Client: The target is a ketosteroid isomerase-related protein from Pseudomonadota: MELMAVAKQLVERVRDGDGTRLLDEIYDEDARSIEAWSPEGQDRETRGLDALRGKHAWWDEHMETHAMEVEGPFPHGRDKFALIYQVDATDRSNDQRFQMREVAVYTVADGKITREEFFYDRPG

The starting nanobody, numbered sequentially along its chain: QVQLQESGGGLEQPGGSLRLSCATSGVIYGLKGMGWYRQAPGKQRELVATFTSGGSTEYADFVEGRFTISRDNAKNTVYLQMNGLRPEDTAVYYCHAKSVWPKIGDEYDYWGQGTQVTVSS

Predicted starting complex, target first:
């Protein structure tokens, strides 16, 4: 199945820490990334591979990731799957270690991820 | 890496005008505010004008309607139009942005290197 082949590849790349090749190989050029919230007046959505590469680079610059655990994939209908992430990391800017858990829902079309949406409680 | 670069400073006469620009290299995710601070010799850095992400503006009391902050989202640029310049406006003017990363809520500050504004006495 095309959906579950994409889902398995995503899980494998996340577990291997290979985010750059993940974006290049299985994301649509115009893929959208939606966060659970944003400051007032800011779009929760980031669109396009260049912008998504920027989000990944930002994380790598600011965070030291100690562990990333992935549960799933959990298929939903014909074109979606969910993952649950558990992250253990340190923010380099203030040396604070934190853990977070989020649900990510992915939409797949033509063998590519076209949308990722993250769900978590707003911090603070 | 996001960088902020100011331009448009210089020497001006009292009552004159300058327009400061701040260009952003890259995208600031989770922008909460962007604007201008200044620091005169021997003084602490102080807010001049800022946008919130919701489009509200805040001006320091000393601005007294003389300065106007604006932005061009297509060019990722913020401007400060400075009219009615006074000698006490002499300072280094810094572009500033504040962001929050949505997943963790931590805030991050970005500063430019500053541009000198000098108003003759």
């Amino acid at each position: 199945m095309e959906l579950m082949a994409v889902a398995k590849q995503l899980v494998e790349r996340v577990r291997d820490g290979d985010g750059t090749r993940l974006l290049d190989e299985i994301y649509d050029e115009d893929a959208r990334s939606i966060e659970a919230w944003s400051p007032e007046g800011q779009d929760r959505e980031t669109r396009g591979l260049d912008a998504l590469r920027g989000k990944h680079a930002w994380w790598d610059e600011h965070m030291e990731t100690h562990a990333m655990e992935v549960e799933g994939p959990f298929p939903h209908g014909r074109d979606k799957f969910a993952l649950i992430y558990q992250v253990d990391a340190t923010d380099r800017s203030n040396d604070q270690r934190f853990q977070m858990r989020e649900v990510a829902v992915y939409t797949v079309a033509d063998g590519k991820i076209t949308r990722e949406e993250f769900f978590y409680d707003r911090p603070g | 890496q996001v960088q902020l670069q100011e331009s448009g400073g210089g020497l001006e006469q009292p009552g004159g005008s300058l327009r400061l620009s701040c260009a952003t290299s890259g995208v600031i995710y989770g922008l909460k505010g962007m604007g201008w601070y200044r620091q005169a010799p021997g003084k602490q850095r102080e807010l001049v004008a800022t946008f919130t992400s919701g489009g509200s503006t805040e001006y320091a009391d000393f601005v007294e309607g003389r300065f106007t902050i604006s932005r061009d989202n297509a060019k990722n640029t913020v401007y400060l139009q400075m009219n009615g310049l006074r000698p006490e406006d002499t300072a280094v003017y810094y572009c500033h942005a504040k962001s929050v990363w949505p997943k963790i809520g931590d805030e991050y500050d970005y500063w430019g290197q500053g541009t000198q504004v000098t108003v003759s006495s």

Consultant: Every structure and binding effect described here is computed by a prediction model, not measured in a laboratory.

Client: The first trial is p.Leu31Ile/p.Val100Asp/p.Asp106Lys. What happens?

Consultant: In CDR1, Leu31 grazes the target's Pro39 and Gln42. In CDR3, Val100 rests on target Trp37 and Pro39, and Asp106 lies near the like-charged target Asp91. The combination is predicted to be damaging, leaving no reliable binding pose. Placing a charge against two nonpolar rings may be costly, though no mutation is isolated.

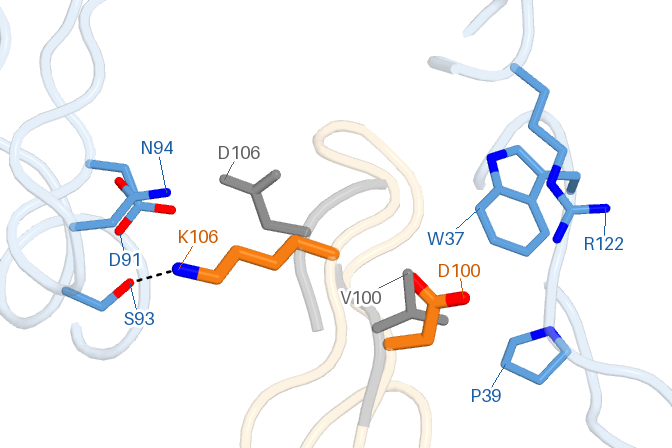
Mutations p.Val100Asp/p.Asp106Lys near target Trp37, Pro39 and Asp91, with old side chains gray, new ones orange and target residues blue. The close-ups each come from a single predicted structure, whose polar contacts are dashed; the text counts only contacts that most of the models share.

Client: What about p.Tyr108Asn?

Consultant: This CDR3 tyrosine contacts target Trp58, His62 and Ser93 and hydrogen-bonds to target Asp91. Replacing it is predicted to diminish binding, and again no convincing pose emerges. Asparagine probably cannot match the ring's reach or packing surface.

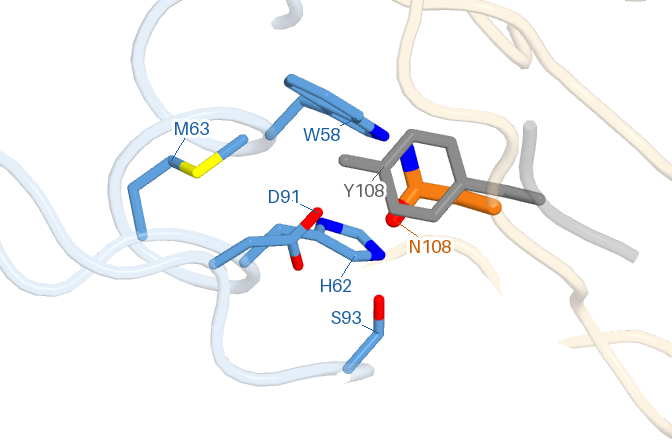
Mutation p.Tyr108Asn beside target Trp58, His62 and Asp91.

Client: And p.Gly30Phe, in CDR1?

Consultant: Gly30 only brushes target Pro39. The mutation is predicted to boost binding greatly. Phenylalanine lies against target Glu35, Pro39 and Lys55, apparently filling unused space, while binder Leu31 gains a backbone hydrogen bond to target Gln42. This becomes the best design so far.

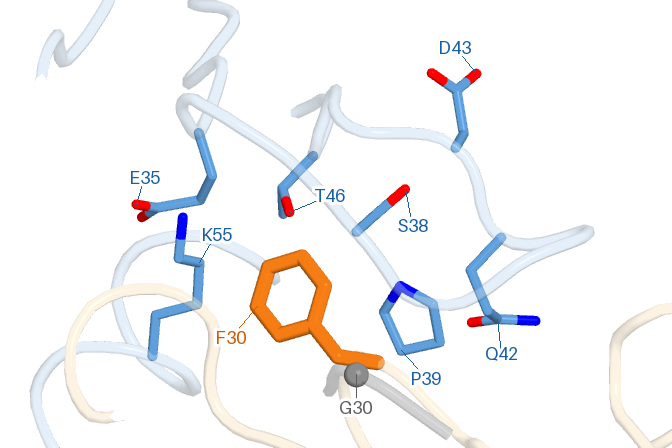
Mutation p.Gly30Phe among target Glu35, Pro39 and Lys55.

Client: How does p.Phe30Leu/p.Leu31Gly compare with that?

Consultant: It alters the two residues making those new contacts, and is predicted to be damaging. Both replacements merely skim the target, and binder Tyr29 loses its hold on target Ala51 and Gly54. Smaller side chains may seat the loop poorly, so the pair is dropped.

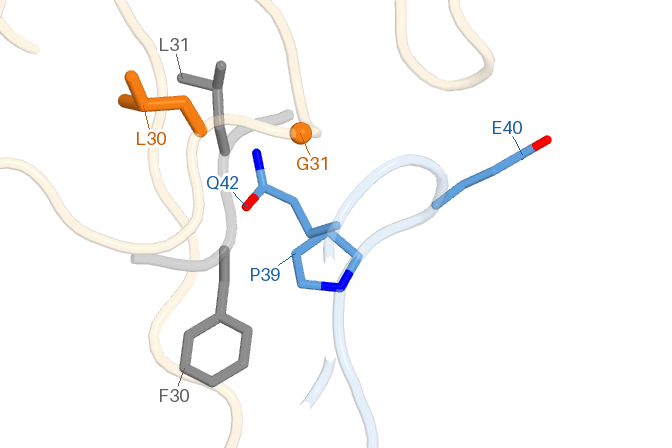
Mutations p.Phe30Leu/p.Leu31Gly near target Pro39, Glu40 and Gln42, with the old binder laid onto the new pose.

Client: Next is p.Phe30Ser/p.Ser53Tyr/p.Pro102Trp.

Consultant: Besides Phe30, this changes Ser53 in CDR2, which touches target Gln42 and hydrogen-bonds to the backbone of target Glu40. It also changes Pro102 in CDR3, which sits on target Glu35 and Trp37, bonding to the latter through its backbone. Together they are predicted to diminish binding. Ser30 retains only target Pro39, Tyr53 loses the hydrogen bond, and Trp102 reaches target Lys55. Lost packing at position 30 may contribute.

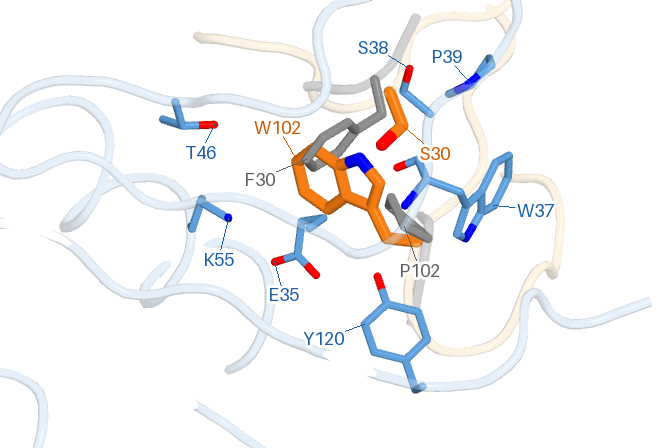
Mutations p.Phe30Ser/p.Pro102Trp near target Glu35, Trp37, Pro39 and Lys55.

Client: What does p.Val27His/p.Trp101Phe do?

Consultant: Val27 in CDR1 has no lasting contact, while Trp101 in CDR3 leans on target Lys55 and Trp58. The pair is predicted to be advantageous. His27 meets the target helix at Gly54 and Lys55, and Phe101 nestles against target Trp58, Trp59 and Met63. The added contact or the smaller ring's fit could be responsible. Both join the best design so far.

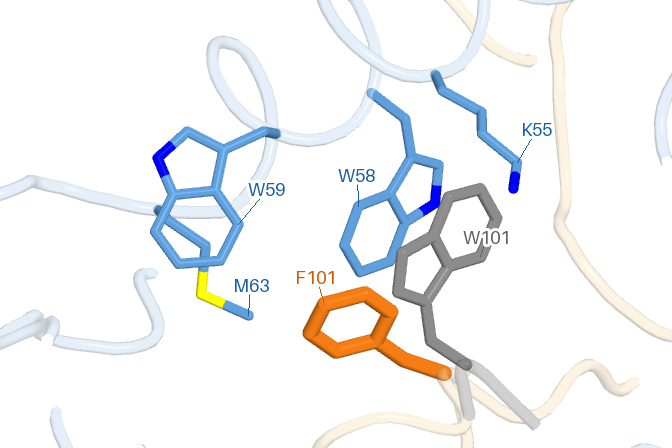
Mutation p.Trp101Phe beside target Lys55, Trp58, Trp59 and Met63.

Client: And p.Leu31Pro/p.Lys103Ser/p.Asp106Asn?

Consultant: Leu31 bonds to target Gln42, and Asp106 still faces target Asp91. Lys103 in CDR3 forms salt bridges with target Glu35 and Glu102 and lies along target Met100 and Tyr120. This set is predicted to be severely damaging. Pro31 keeps the backbone bond and Asn106 gains a hydrogen bond to target Asp91, but Ser103 loses both salt bridges. Leaving two acids without their partner is the likeliest cost.

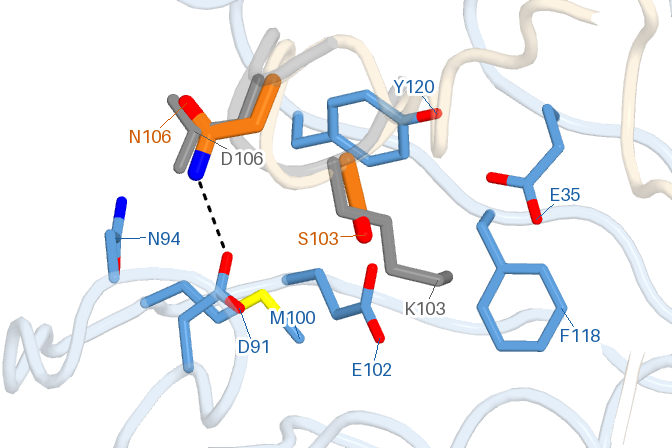
Mutations p.Lys103Ser/p.Asp106Asn near target Glu35, Glu102 and Asp91.

Client: What of p.Val100Tyr/p.Lys103Arg?

Consultant: Val100 covers target Trp37 and Pro39, and Lys103 bridges the two glutamates. The trial is predicted to diminish binding. All those contacts survive, and Arg103 adds target Phe118, so contacts do not explain the result.

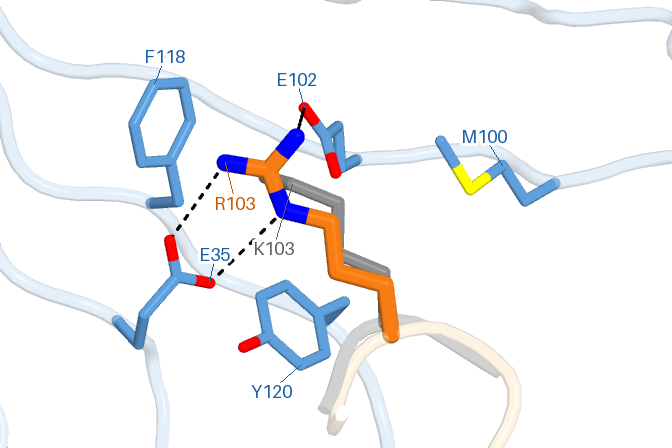
Mutation p.Lys103Arg among target Glu35, Glu102 and Phe118.

Client: Then comes p.Pro102Met/p.Gly105Glu.

Consultant: Pro102 sits on target Glu35 and Trp37, while Gly105, also in CDR3, lightly touches target Trp37 and Pro123. These mutations are predicted to diminish binding sharply. Met102 preserves the contacts and Glu105 adds a salt bridge to target Arg122, yet binder Val2, His27 and Tyr29 each lose a contact. The loop's shape may depend on proline's rigidity or glycine's freedom to turn.

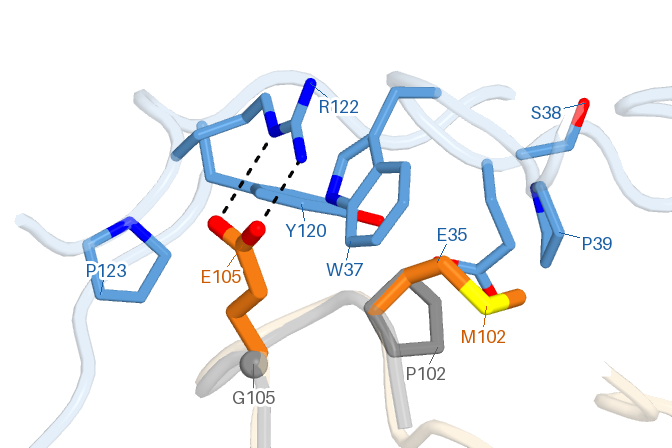
Mutations p.Pro102Met/p.Gly105Glu near target Trp37, Arg122 and Pro123.

Client: How about p.Gly54Lys/p.Pro102Ala/p.Lys103Arg?

Consultant: The binder's Gly54, in CDR2, just reaches target Glu40, while Pro102 and Lys103 hold target Trp37 and the glutamate pair. The three are predicted to be damaging. Lys54 gains a salt bridge to target Glu40 and Arg103 keeps both bridges, but Ala102 leaves target Glu35. Losing proline or introducing arginine could outweigh the gain.

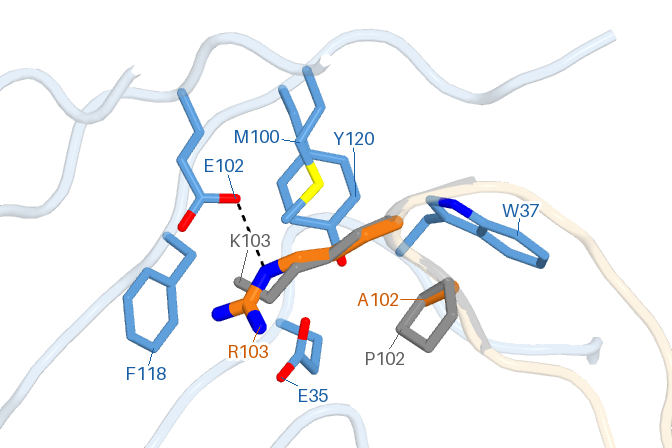
Mutations p.Pro102Ala/p.Lys103Arg near target Glu35, Trp37 and Glu102.

Client: And p.His27Thr/p.Ile104Met/p.Tyr110Ser?

Consultant: His27 touches target Gly54 and Lys55. In CDR3, Ile104 contacts target Phe98, and Tyr110 hydrogen-bonds to target Trp58 and His62. The combination is predicted to be highly damaging. Although Met104 adds target Met100, Thr27 loses target Lys55 and Ser110 makes no steady contact. The shorter side chains probably loosen the grip on the helix.

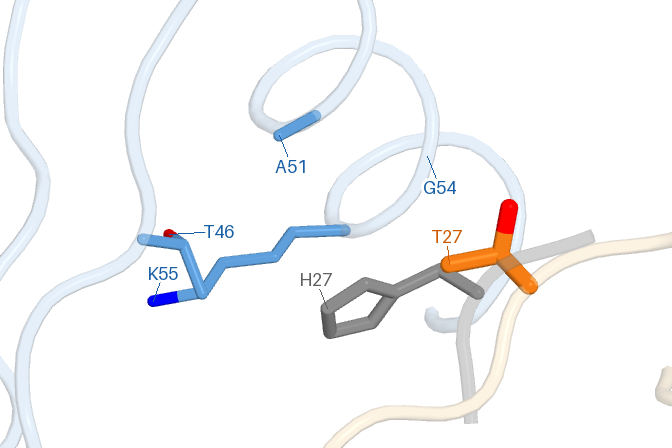
Mutation p.His27Thr beside target Gly54 and Lys55.

Client: What happens with p.Val100Leu/p.Phe101Met?

Consultant: Val100 lies on target Trp37 and Pro39, and Phe101 on target Trp58, Trp59 and Met63. The pair is predicted to be tolerated, with essentially no change. Of those contacts only target Met63 is lost, suggesting that similar hydrophobic side chains can serve. The best design so far stays as it is.

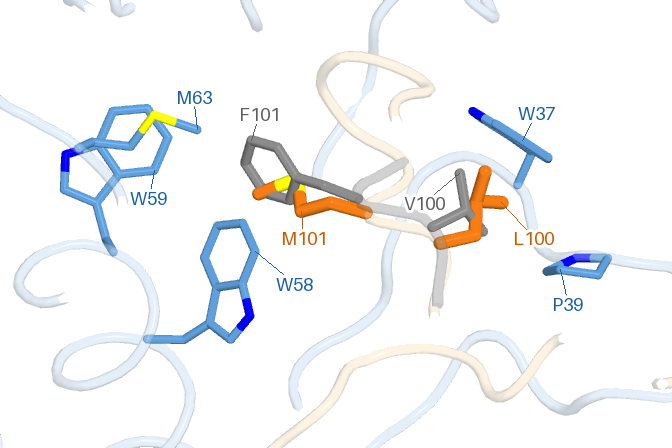
Mutations p.Val100Leu/p.Phe101Met near target Trp37, Pro39, Trp58 and Trp59.

Client: And p.Lys98Arg/p.Ile104Thr/p.Asp106Lys, all in CDR3?

Consultant: Lys98 has no stable contact, Ile104 touches target Phe98, and Asp106 remains near target Asp91. This trio is predicted to boost binding. Arg98 still makes no steady contact, Thr104 keeps target Phe98, and Lys106 hydrogen-bonds to target Ser93. Relief of charge repulsion is plausible, but the first trial also included Lys106, so it cannot guarantee a gain. All three are carried forward.

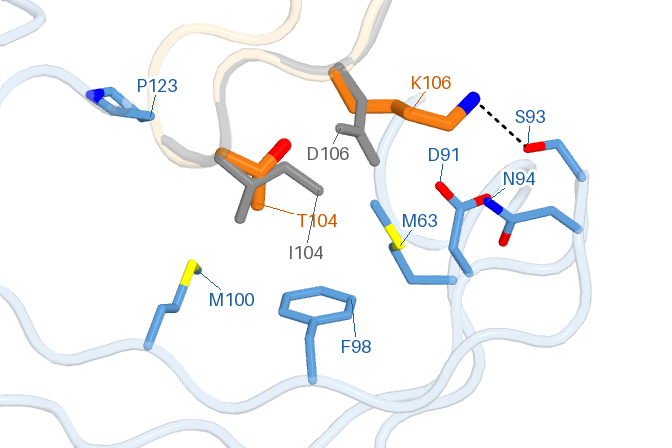
Mutations p.Ile104Thr/p.Asp106Lys near target Phe98, Asp91 and Ser93.

Client: What about p.Ser53Glu/p.Gly54Thr/p.Tyr108Thr?

Consultant: Binder Ser53 and Gly54 now only graze the target loop around Glu40, while Tyr108 spans target Trp58, His62, Asp91 and Ser93. The set is predicted to be damaging. Both CDR2 replacements gain contacts, but Glu53 brings a like charge near target Glu40, and Thr108 manages only a hydrogen bond to target Trp58. As with asparagine, the missing ring probably matters.

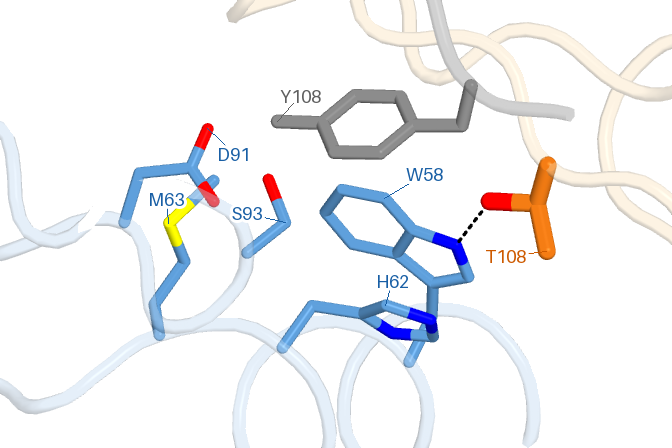
Mutation p.Tyr108Thr beside target Trp58, His62 and Asp91.

Client: And p.Pro102Ile?

Consultant: Pro102 still lies on target Glu35 and Trp37, with its backbone bond to the latter. This single mutation is predicted to diminish binding greatly. Isoleucine keeps those contacts, but binder Val100 loses target Trp37 and binder Phe30 loses target Gln42. Proline probably shapes the loop for its neighbors, consistent with the other substitutions here.

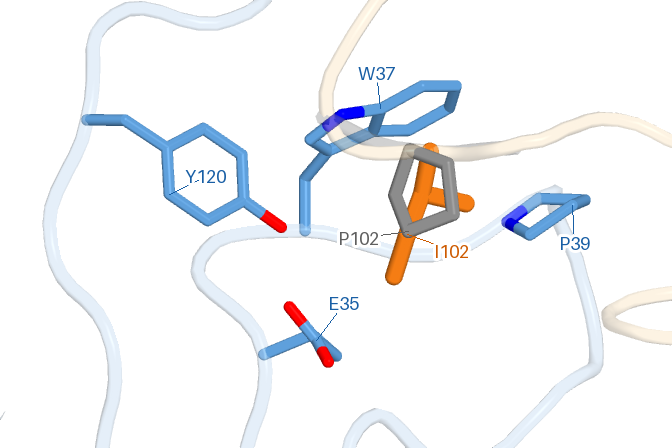
Mutation p.Pro102Ile near target Glu35, Trp37 and Pro39.

Client: Which design is best overall?

Consultant: The one carrying p.Val27His/p.Gly30Phe/p.Lys98Arg/p.Trp101Phe/p.Ile104Thr/p.Asp106Lys, predicted to bind far better than the start, with a confidently modelled interface: QVQLQESGGGLEQPGGSLRLSCATSGHIYFLKGMGWYRQAPGKQRELVATFTSGGSTEYADFVEGRFTISRDNAKNTVYLQMNGLRPEDTAVYYCHARSVFPKTGKEYDYWGQGTQVTVSS

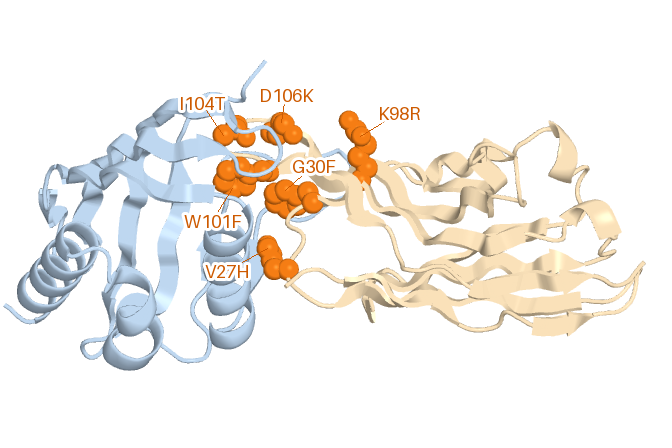
The final complex, with the target pale blue, the binder pale orange and side chains that differ from the start as orange spheres.

Client: So what does this target want from a binder?

Consultant: The predictions favor phenylalanine at binder position 30 against the target's Pro39 loop, proline at 102 beside target Trp37, and tyrosine at 108 reaching from target Trp58 to Asp91. Single mutations support those three.

Combined mutations suggest modest hydrophobic side chains at binder positions 100 and 101, lysine at 103 between target Glu35 and Glu102, and His27 and Tyr110 along the target helix. They also argue against binder acids on target Trp37 or beside target Asp91 and Glu40. Avoid shrinking the rings at 30 and 108 or replacing the proline, and do not assume that an extra salt bridge means stronger predicted binding.